# Side-chain changes in a nanobody modelled against an Acidipila Hpt domain protein

The target was an Hpt domain-containing protein from Acidipila sp. EB88. Hpt (histidine phosphotransfer) domains generally relay phosphoryl groups in signalling pathways.

Target sequence: MGYRPGMRDLRTGSTGNREVRGQRATPPQVPARSVPRKSYEPSFPALDPSTFGTLRRLLDETVLADTYREFLRQTRRRLEAALNAPAEQDVAHVLGHTLRGTAGMLGAAGLARVAAEFEAESLPETRFRALVQETLRGCTLLEAALREAHVAL

Starting nanobody (VHH) sequence: QVQLQESGGGLVQAGGSLRLSCAASGRISDFLQMGWYRQAPGKERELVATIRIFGLKYYADSVRGRFTIARDNAKNTVYLQMNSLNPEDTAVYYCNALAQDGGSGEIEAYWGQGTQVTVSS

Backbone model:
Amino acid sequence: MGYRPGMRDLRTGSTGNREVRGQRATPPQVPARSVPRKSYEPSFPALDPSTFGTLRRLLDETVLADTYREFLRQTRRRLEAALNAPAEQDVAHVLGHTLRGTAGMLGAAGLARVAAEFEAESLPETRFRALVQETLRGCTLLEAALREAHVAL
Amino acid sequence: QVQLQESGGGLVQAGGSLRLSCAASGRISDFLQMGWYRQAPGKERELVATIRIFGLKYYADSVRGRFTIARDNAKNTVYLQMNSLNPEDTAVYYCNALAQDGGSGEIEAYWGQGTQVTVSS
């Protein structure tokens, strides 16, 4: 389950082991307001900049970080539980519904998009497993976006 | 349009208890956070307790162990149980919510009108 690079260039080890040459050690603060090429689709960034900006204005920094940290922890825990149980439609539906709502509220647009697919009328076991892996990848992408925005996770 | 309605304030003797309620109504998709602030005369408004998404709770040091925040999701209501009250708890208590507006989908901050709590010695 790694993230694939449509992306890069270099050697690797995958994501560059790598220092980014010609850049500061921490890239300039560019919120995820632009649609990154590495996000799921142009309309579904890992971290929606409008929603994130609103949350940052309304919550102090510690509370903001705690909220995203707990979201990631619970999301990963629920995905692990789903893998250890039979892939029943009711389980997938509850997982998808819950994640879509919470991810949407927190500006995790990419995760909200993937979460909606758990609610499909028919969800074969192989597709369910693929969605779980894609959702775990989405958690990693959100984590990276939050760190780029200097949220202390 | 979200509206917050506080109730449960009043006069109580030191050592007593009160339970504040805050009911939210209007077009609400969900709450990121609900909670209570208070403001004593001549002082700045201070955060007392919150309950956030995922059940995360916060209490100011001055109330920890004495106050308990809880939420009833079915009623869109948050409660503040205040035990072992002392005169320093005298203040106007304000309900606050960070909620997703059902119309716009945006997170907005909403405030109640406040309810007076007076603790006599």

The site was a mostly helical surface that included target L55, L58, L59, V63, E70, F71, Q74, T102, M105 and L106. Residues are numbered sequentially along each chain, without an antibody numbering scheme. All structures were computational predictions, and all outcomes were calculated from their interfaces rather than measured. Changes always refer to the nanobody, and each variant was compared with its parent, the best design up to that point.

## F31H/L98F

In the starting design, F31 in CDR1 grazed target M105, and L98 in CDR3 lay against target L58 and L59. Replacing both was predicted to be deleterious. H31 and F98 kept the same partners, but the nanobody adopted a different orientation. A rigid ring may have suited the target leucines less well, although neither change was isolated.

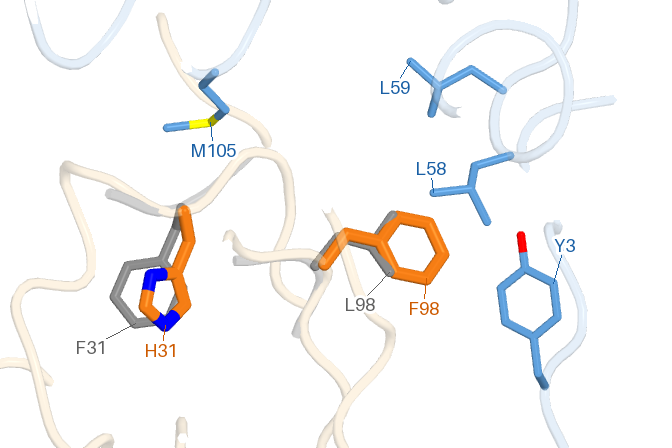
F31H/L98F near target Y3, L58, L59 and M105, with the parent superposed on the variant's pose (old side chains gray, new ones orange, target residues blue). These views use one predicted model apiece and draw its polar contacts as dashes; the description keeps to bonds found in a majority of the models.

## A109L

A109 in CDR3 made only marginal contact with target L58. Leucine here was predicted to be neutral, and the parent was retained. In a different binding orientation, L109 brushed target R8 instead, so the extra hydrophobic bulk apparently found no surface to settle against.

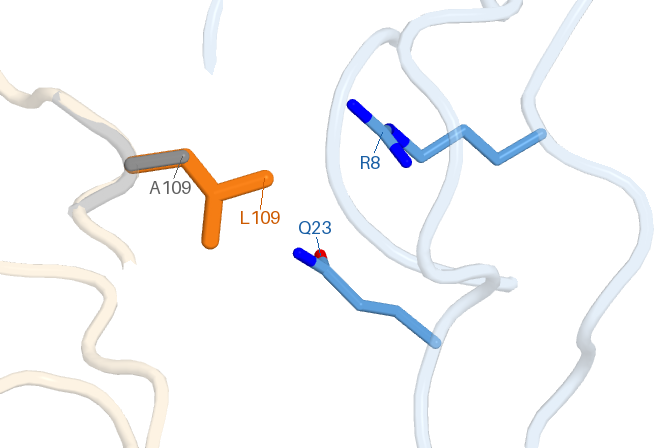
A109L near target R8 and Q23, with the parent superposed on the variant's pose.

## D30T/L56F

D30 in CDR1 rested on target M105, and L56 in CDR2 on target E70. The double change was predicted to be deleterious. T30 and F56 retained those contacts while the nanobody docked differently, leaving no clear explanation for the loss and no way to apportion it.

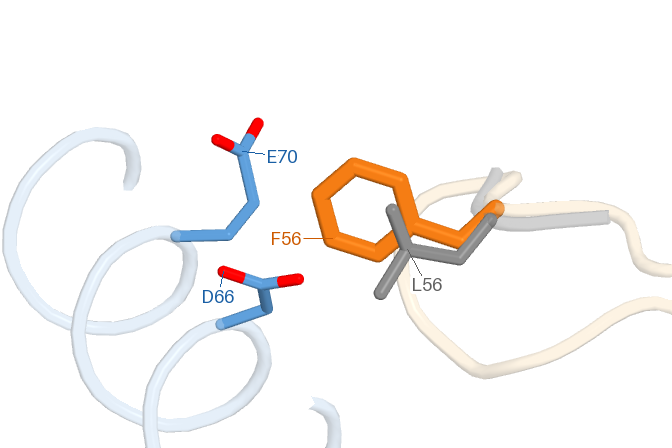
The L56F change near target D66 and E70, with the parent superposed on the variant's pose.

## I53S

I53 in CDR2 sat against the hydrophobic side chain of target M105. Serine was predicted to be strongly deleterious, and the complex could no longer be modelled with confidence. Exchanging a branched hydrocarbon for a small hydroxyl-bearing side chain probably removed packing that helped to seat CDR2.

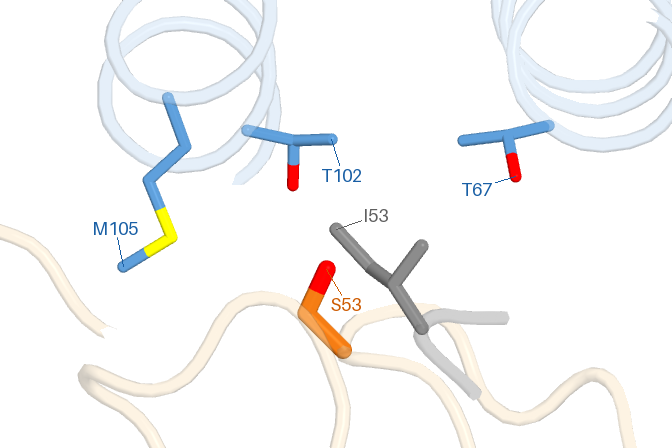
I53S with target T67, T102 and M105.

## L32E/R52F

L32 in CDR1 bridged target L59 and M105, while R52 in CDR2 lay on target V63. Together, the changes were predicted to be strongly deleterious. No reliable binding orientation emerged. A carboxylate between nonpolar residues would be costly to desolvate, but the ring at position 52 could equally have been responsible.

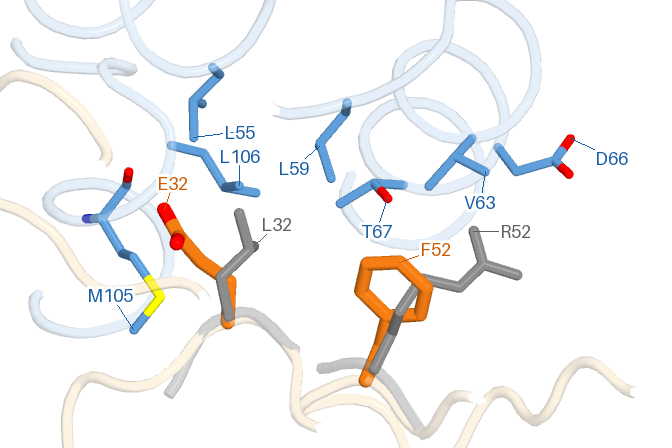
L32E/R52F superposed on the parent's pose, with target L55, L59, V63, D66, T67, M105 and L106.

## I53T

Threonine keeps the beta branch of I53, the CDR2 neighbour of target M105, but is smaller and more polar. This change was predicted to be deleterious, though less severely than serine. T53 only skimmed target T102 and M105, the nanobody moved somewhat, and its F54 lost contact with target L106. The order of isoleucine, threonine and serine suggested that nonpolar bulk here supported the neighbouring loop contacts.

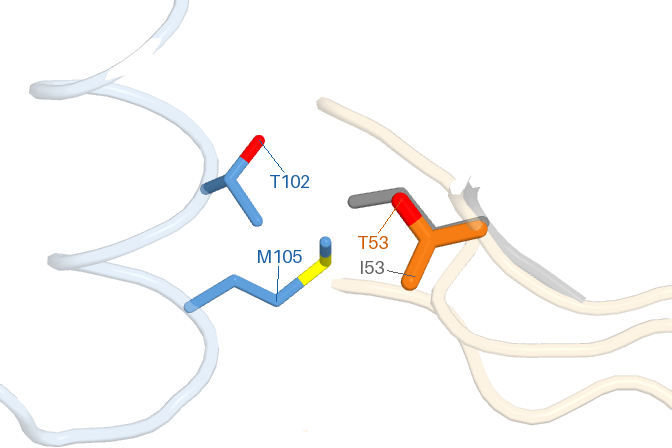
I53T near target T102 and M105, with the parent superposed on the variant's pose.

## Q33R/R52M

Q33 in CDR1 lightly touched target L59 and V63, and R52 in CDR2 leaned on V63. This pair of changes was predicted to be beneficial, and the variant became the parent. The nanobody took up a new orientation in which M52 covered both target L59 and V63, while R33 grazed target P5, L58 and L59. An uncharged, flexible methionine plausibly suited this hydrophobic patch better than arginine, but the gain could not be assigned to either change alone.

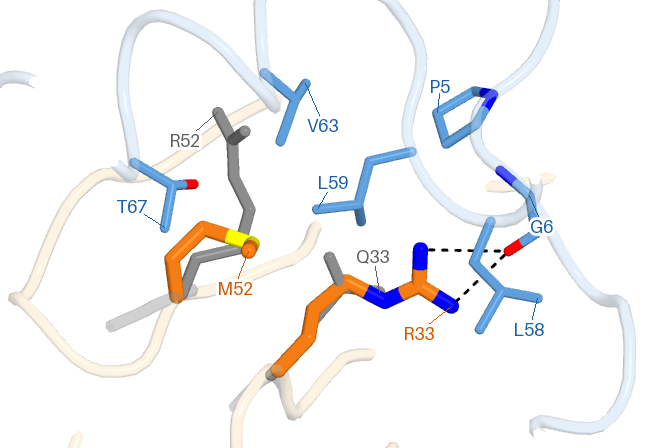
Q33R/R52M near target P5, G6, L58, L59, V63 and T67, with the earlier design superposed on the variant's pose.

## M52F

In the new parent, M52 spanned target L59 and V63. Phenylalanine was predicted to be strongly deleterious. F52 left both residues for target T67, and the nanobody reoriented. Hydrophobicity alone seemed insufficient, perhaps because a rigid ring could not follow the surface as methionine did.

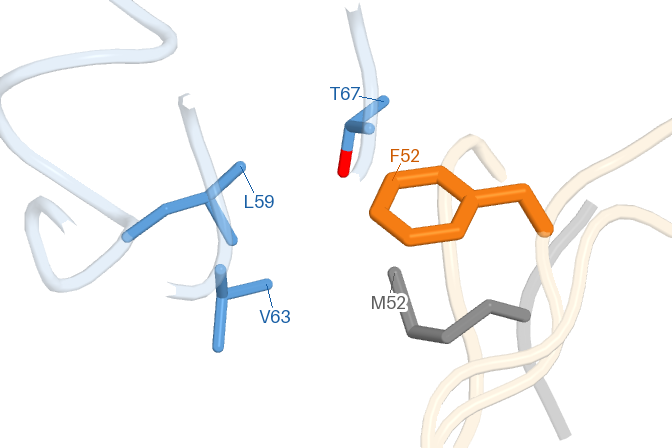
M52F with target L59, V63 and T67.

## M52L/F54Y

Both changes lay in CDR2. M52 contacted target L59 and V63, while F54 nestled among target T67, E70, F71, Q74, T102 and L106 and formed a backbone hydrogen bond to Q74. The combination was predicted to be strongly deleterious. After a modest movement, L52 reached only V63, and Y54 lost T67, L106 and the hydrogen bond, although nanobody L98 gained target L58. The shorter reach of leucine, the added hydroxyl of tyrosine, or both could have been responsible.

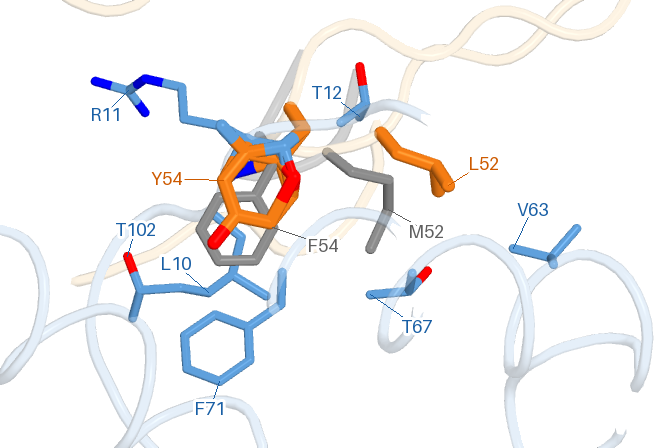
M52L/F54Y with target L10, R11, T12, V63, T67, F71 and T102.

## Y58M

Nanobody Y58 in CDR2 lay on target V63 and hydrogen-bonded to target D66. Its replacement by methionine was predicted to be strongly deleterious. M58 touched D66 without a hydrogen bond and no longer covered V63, and the docking orientation changed. Tyrosine probably suited this boundary by offering a ring to the valine and a hydroxyl to the carboxylate.

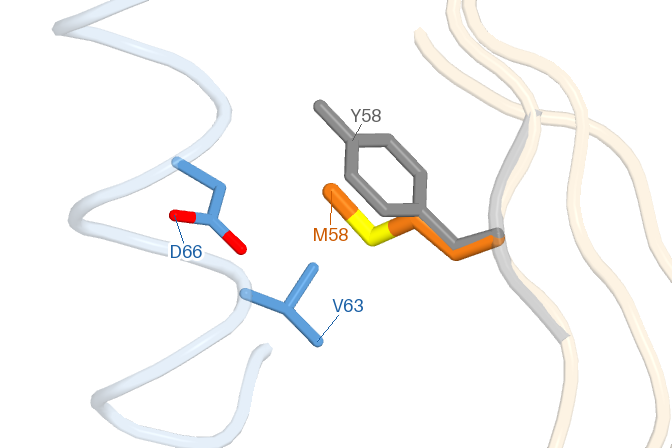
Y58M near target V63 and D66, with the parent superposed on the variant's pose.

## L56F

In this parent, L56 in CDR2 rested against target D66. Phenylalanine, now introduced alone, was predicted to be deleterious. F56 reached target E70 as well as D66, and nanobody L98 gained target L58, but the accompanying movement broke the backbone hydrogen bond from nanobody F54 to target Q74. The larger ring may have displaced the loop while gaining little from an acidic surface.

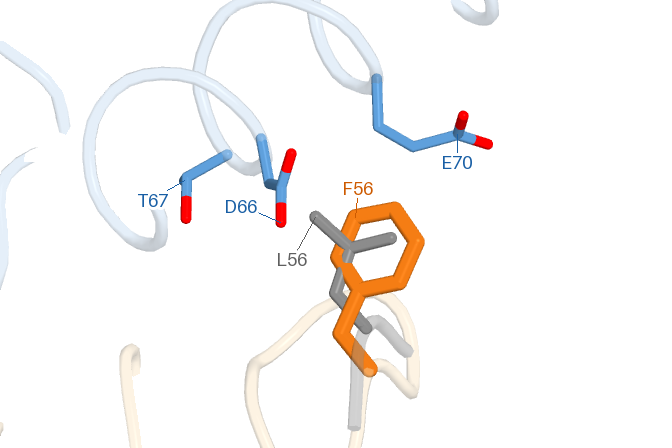
L56F with target D66, T67 and E70.

## R33Y

R33 in CDR1 had only glancing contacts with target P5, L58 and L59. Tyrosine was predicted to be strongly deleterious. Y33 settled on target L59 and V63, and in the adjusted complex nanobody I53 gained target T102 and nanobody L98 gained target L58 and L59. However, M52 lost target L59 and F54 lost target T67. The ring appeared to compete with M52 for the same patch, and the added contacts did not compensate.

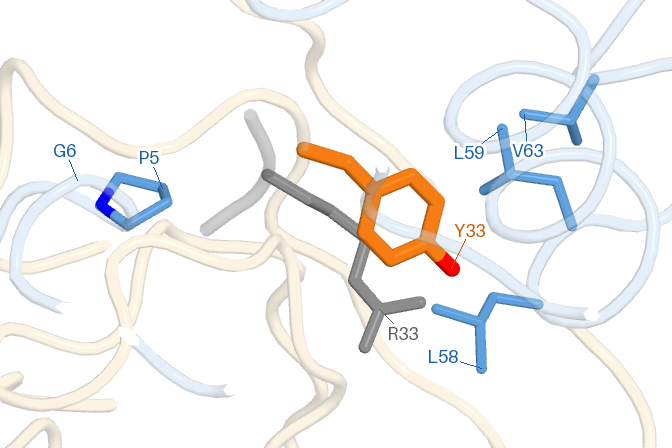
R33Y with target P5, G6, L58, L59 and V63.

## F54W

F54 in CDR2 occupied the pocket lined by target T67, E70, F71, Q74, T102 and L106. Enlarging it to tryptophan was predicted to be strongly deleterious. The nanobody docked differently, with W54 retaining only E70, F71 and T102 and losing the backbone hydrogen bond to Q74. The indole was probably too large to seat fully.

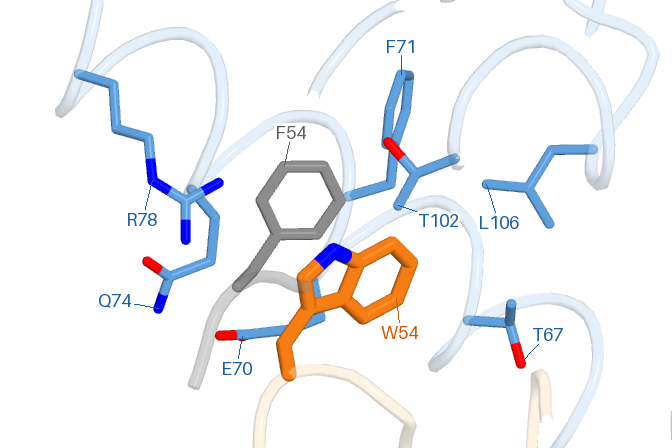
F54W with target T67, E70, F71, Q74, R78, T102 and L106.

## F31M

F31 in CDR1 remained at the fringe of target M105. Methionine was predicted to be neutral and was not carried forward. Despite a small movement of the nanobody, M31 made the same faint contact, suggesting that the aromatic ring contributed little to this interface.

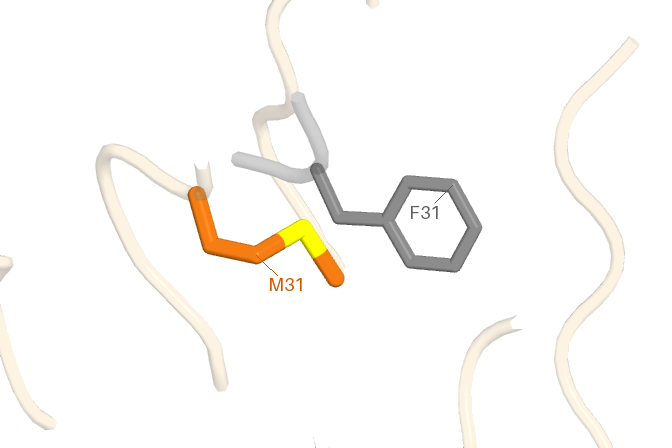
F31M, with no target residue close enough to be drawn.

## R33Y/F54P

These changes replaced R33, which skirted target P5, L58 and L59, and F54, which filled the pocket beside target F71. The variant was predicted to be strongly deleterious. In a new orientation, Y33 lay on target L59 and hydrogen-bonded to target T67, whereas P54 made no consistent contact. Proline lacks a backbone NH and has little reach, but R33Y had been strongly deleterious alone, so the cost of proline could not be separated.

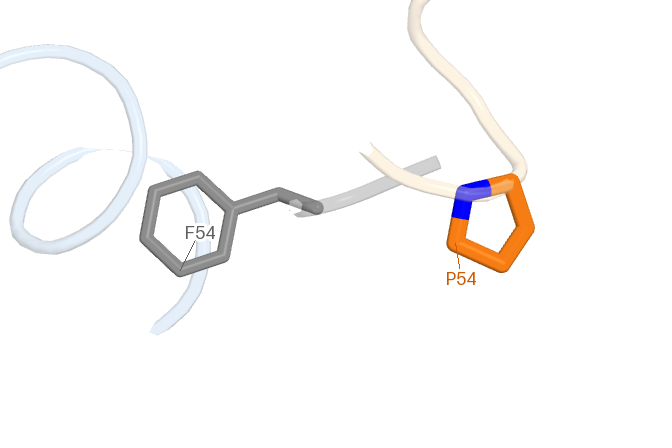
The F54P change, with the parent superposed on the variant's pose and no target residue close enough to be drawn.

## I53L/L56H

In the parent's CDR2, I53 lightly contacted target T102 and M105, and L56 lay against target D66. Changing both was predicted to be deleterious. L53 merely brushed T102, H56 moved to target E70, and nanobody F54 lost its backbone hydrogen bond to target Q74 as the complex adjusted. As with L56F, a ring at position 56 coincided with loss of that bond, although altered branching at position 53 may also have contributed.

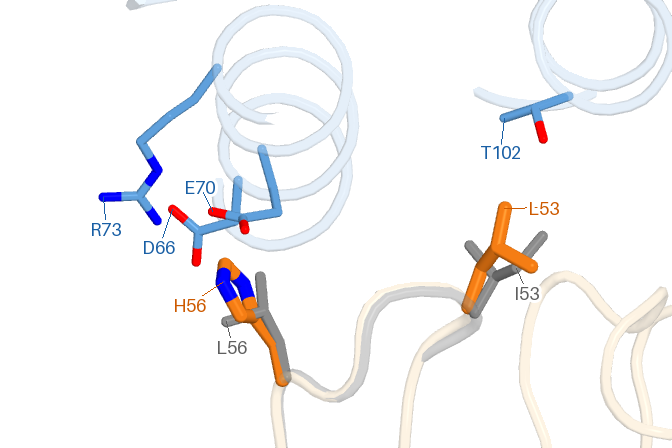
I53L/L56H near target D66, E70, R73 and T102, with the parent superposed on the variant's pose.

## D30R

D30 in CDR1 was only loosely in contact with target M105 in this parent. Arginine was predicted to be beneficial, and the variant became the parent, retaining Q33R/R52M. R30 lay against target G101 and M105, and a small movement brought nanobody L98 onto target L58. The long aliphatic stem of arginine probably covered the flat surface at the glycine better than a short carboxylate could. The contacts gave no sign of a salt bridge.

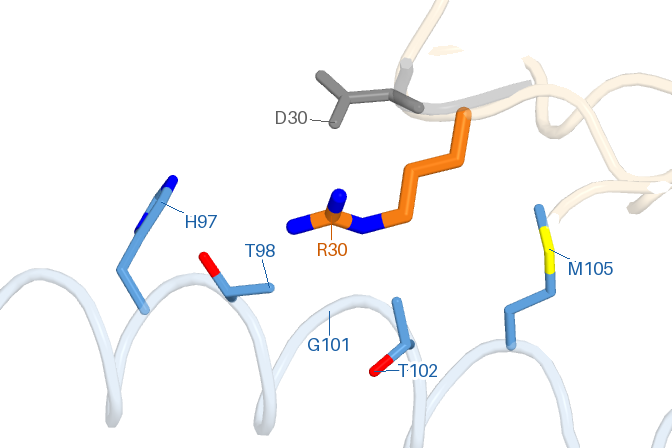
D30R with target H97, T98, G101, T102 and M105.

## F54L

In the parent carrying R30, F54 still contacted target T67, E70, F71, Q74, T102 and L106. Leucine was predicted to be neutral, so phenylalanine was kept. L54 held all of these except L106 and formed a backbone hydrogen bond to Q74. With a small repositioning, nanobody L32 gained target L55, I53 gained target M105 and L56 gained target E70. The pocket therefore appeared to need a nonpolar side chain of suitable size rather than an aromatic one, with nearby contacts perhaps offsetting the smaller volume.

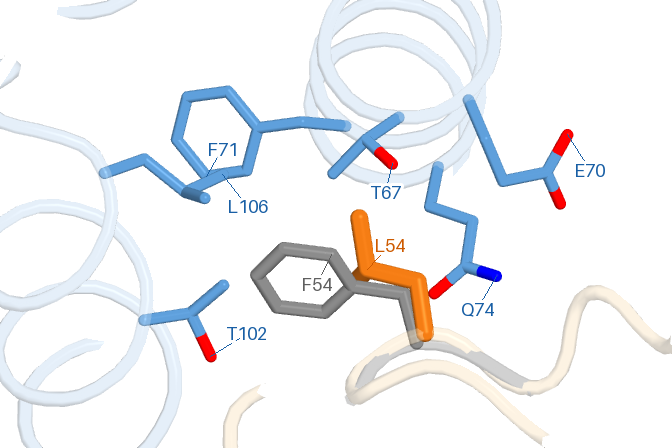
F54L near target T67, E70, F71, Q74, T102 and L106, with the parent superposed on the variant's pose.

## Final design and target preferences

The best design carried D30R/Q33R/R52M. Its interface was modelled with confidence, and the changes together were predicted to be strongly beneficial relative to the starting nanobody.

Final sequence: QVQLQESGGGLVQAGGSLRLSCAASGRISRFLRMGWYRQAPGKERELVATIMIFGLKYYADSVRGRFTIARDNAKNTVYLQMNSLNPEDTAVYYCNALAQDGGSGEIEAYWGQGTQVTVSS

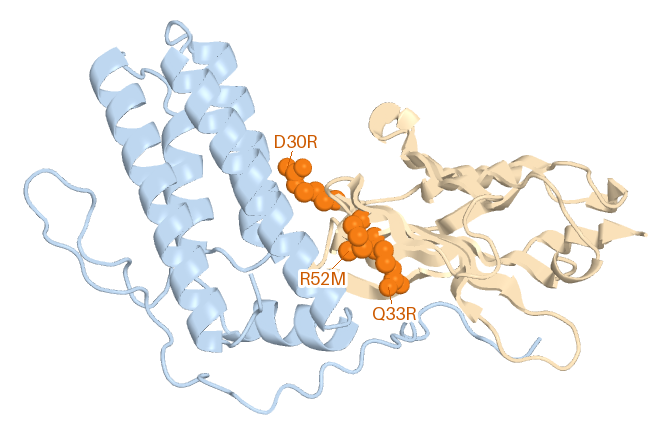
The final complex, with the target pale blue, the nanobody pale orange and side chains that differ from the start shown as orange spheres.

The predictions favored an interface centred on CDR2. Nanobody position 54 called for a hydrophobe, phenylalanine or leucine, in the pocket beside target F71 and T102. Position 52 did best with flexible methionine across target L59 and V63, and position 58 with tyrosine joining target V63 to D66. Isoleucine at 53 and leucine at 56 were preferred over the alternatives tried, probably because they kept the loop seated.

Around this core, the models favored long-chained arginine at position 30, over target G101 and M105, and arginine over tyrosine at 33. Nanobody L32 covered target L59 and M105, while L98 and I107 covered target L58, although these positions were not varied individually. Nanobody Q100 also met target M105, and framework Y94 met target M1. Positions 31 and 109 tolerated a nonpolar replacement without gain.

The predictions disfavored small polar residues at 53, phenylalanine at 52 or 56, tryptophan at 54 and loss of the tyrosine at 58. Extra contacts tended not to help when they came at the expense of those already made by CDR2.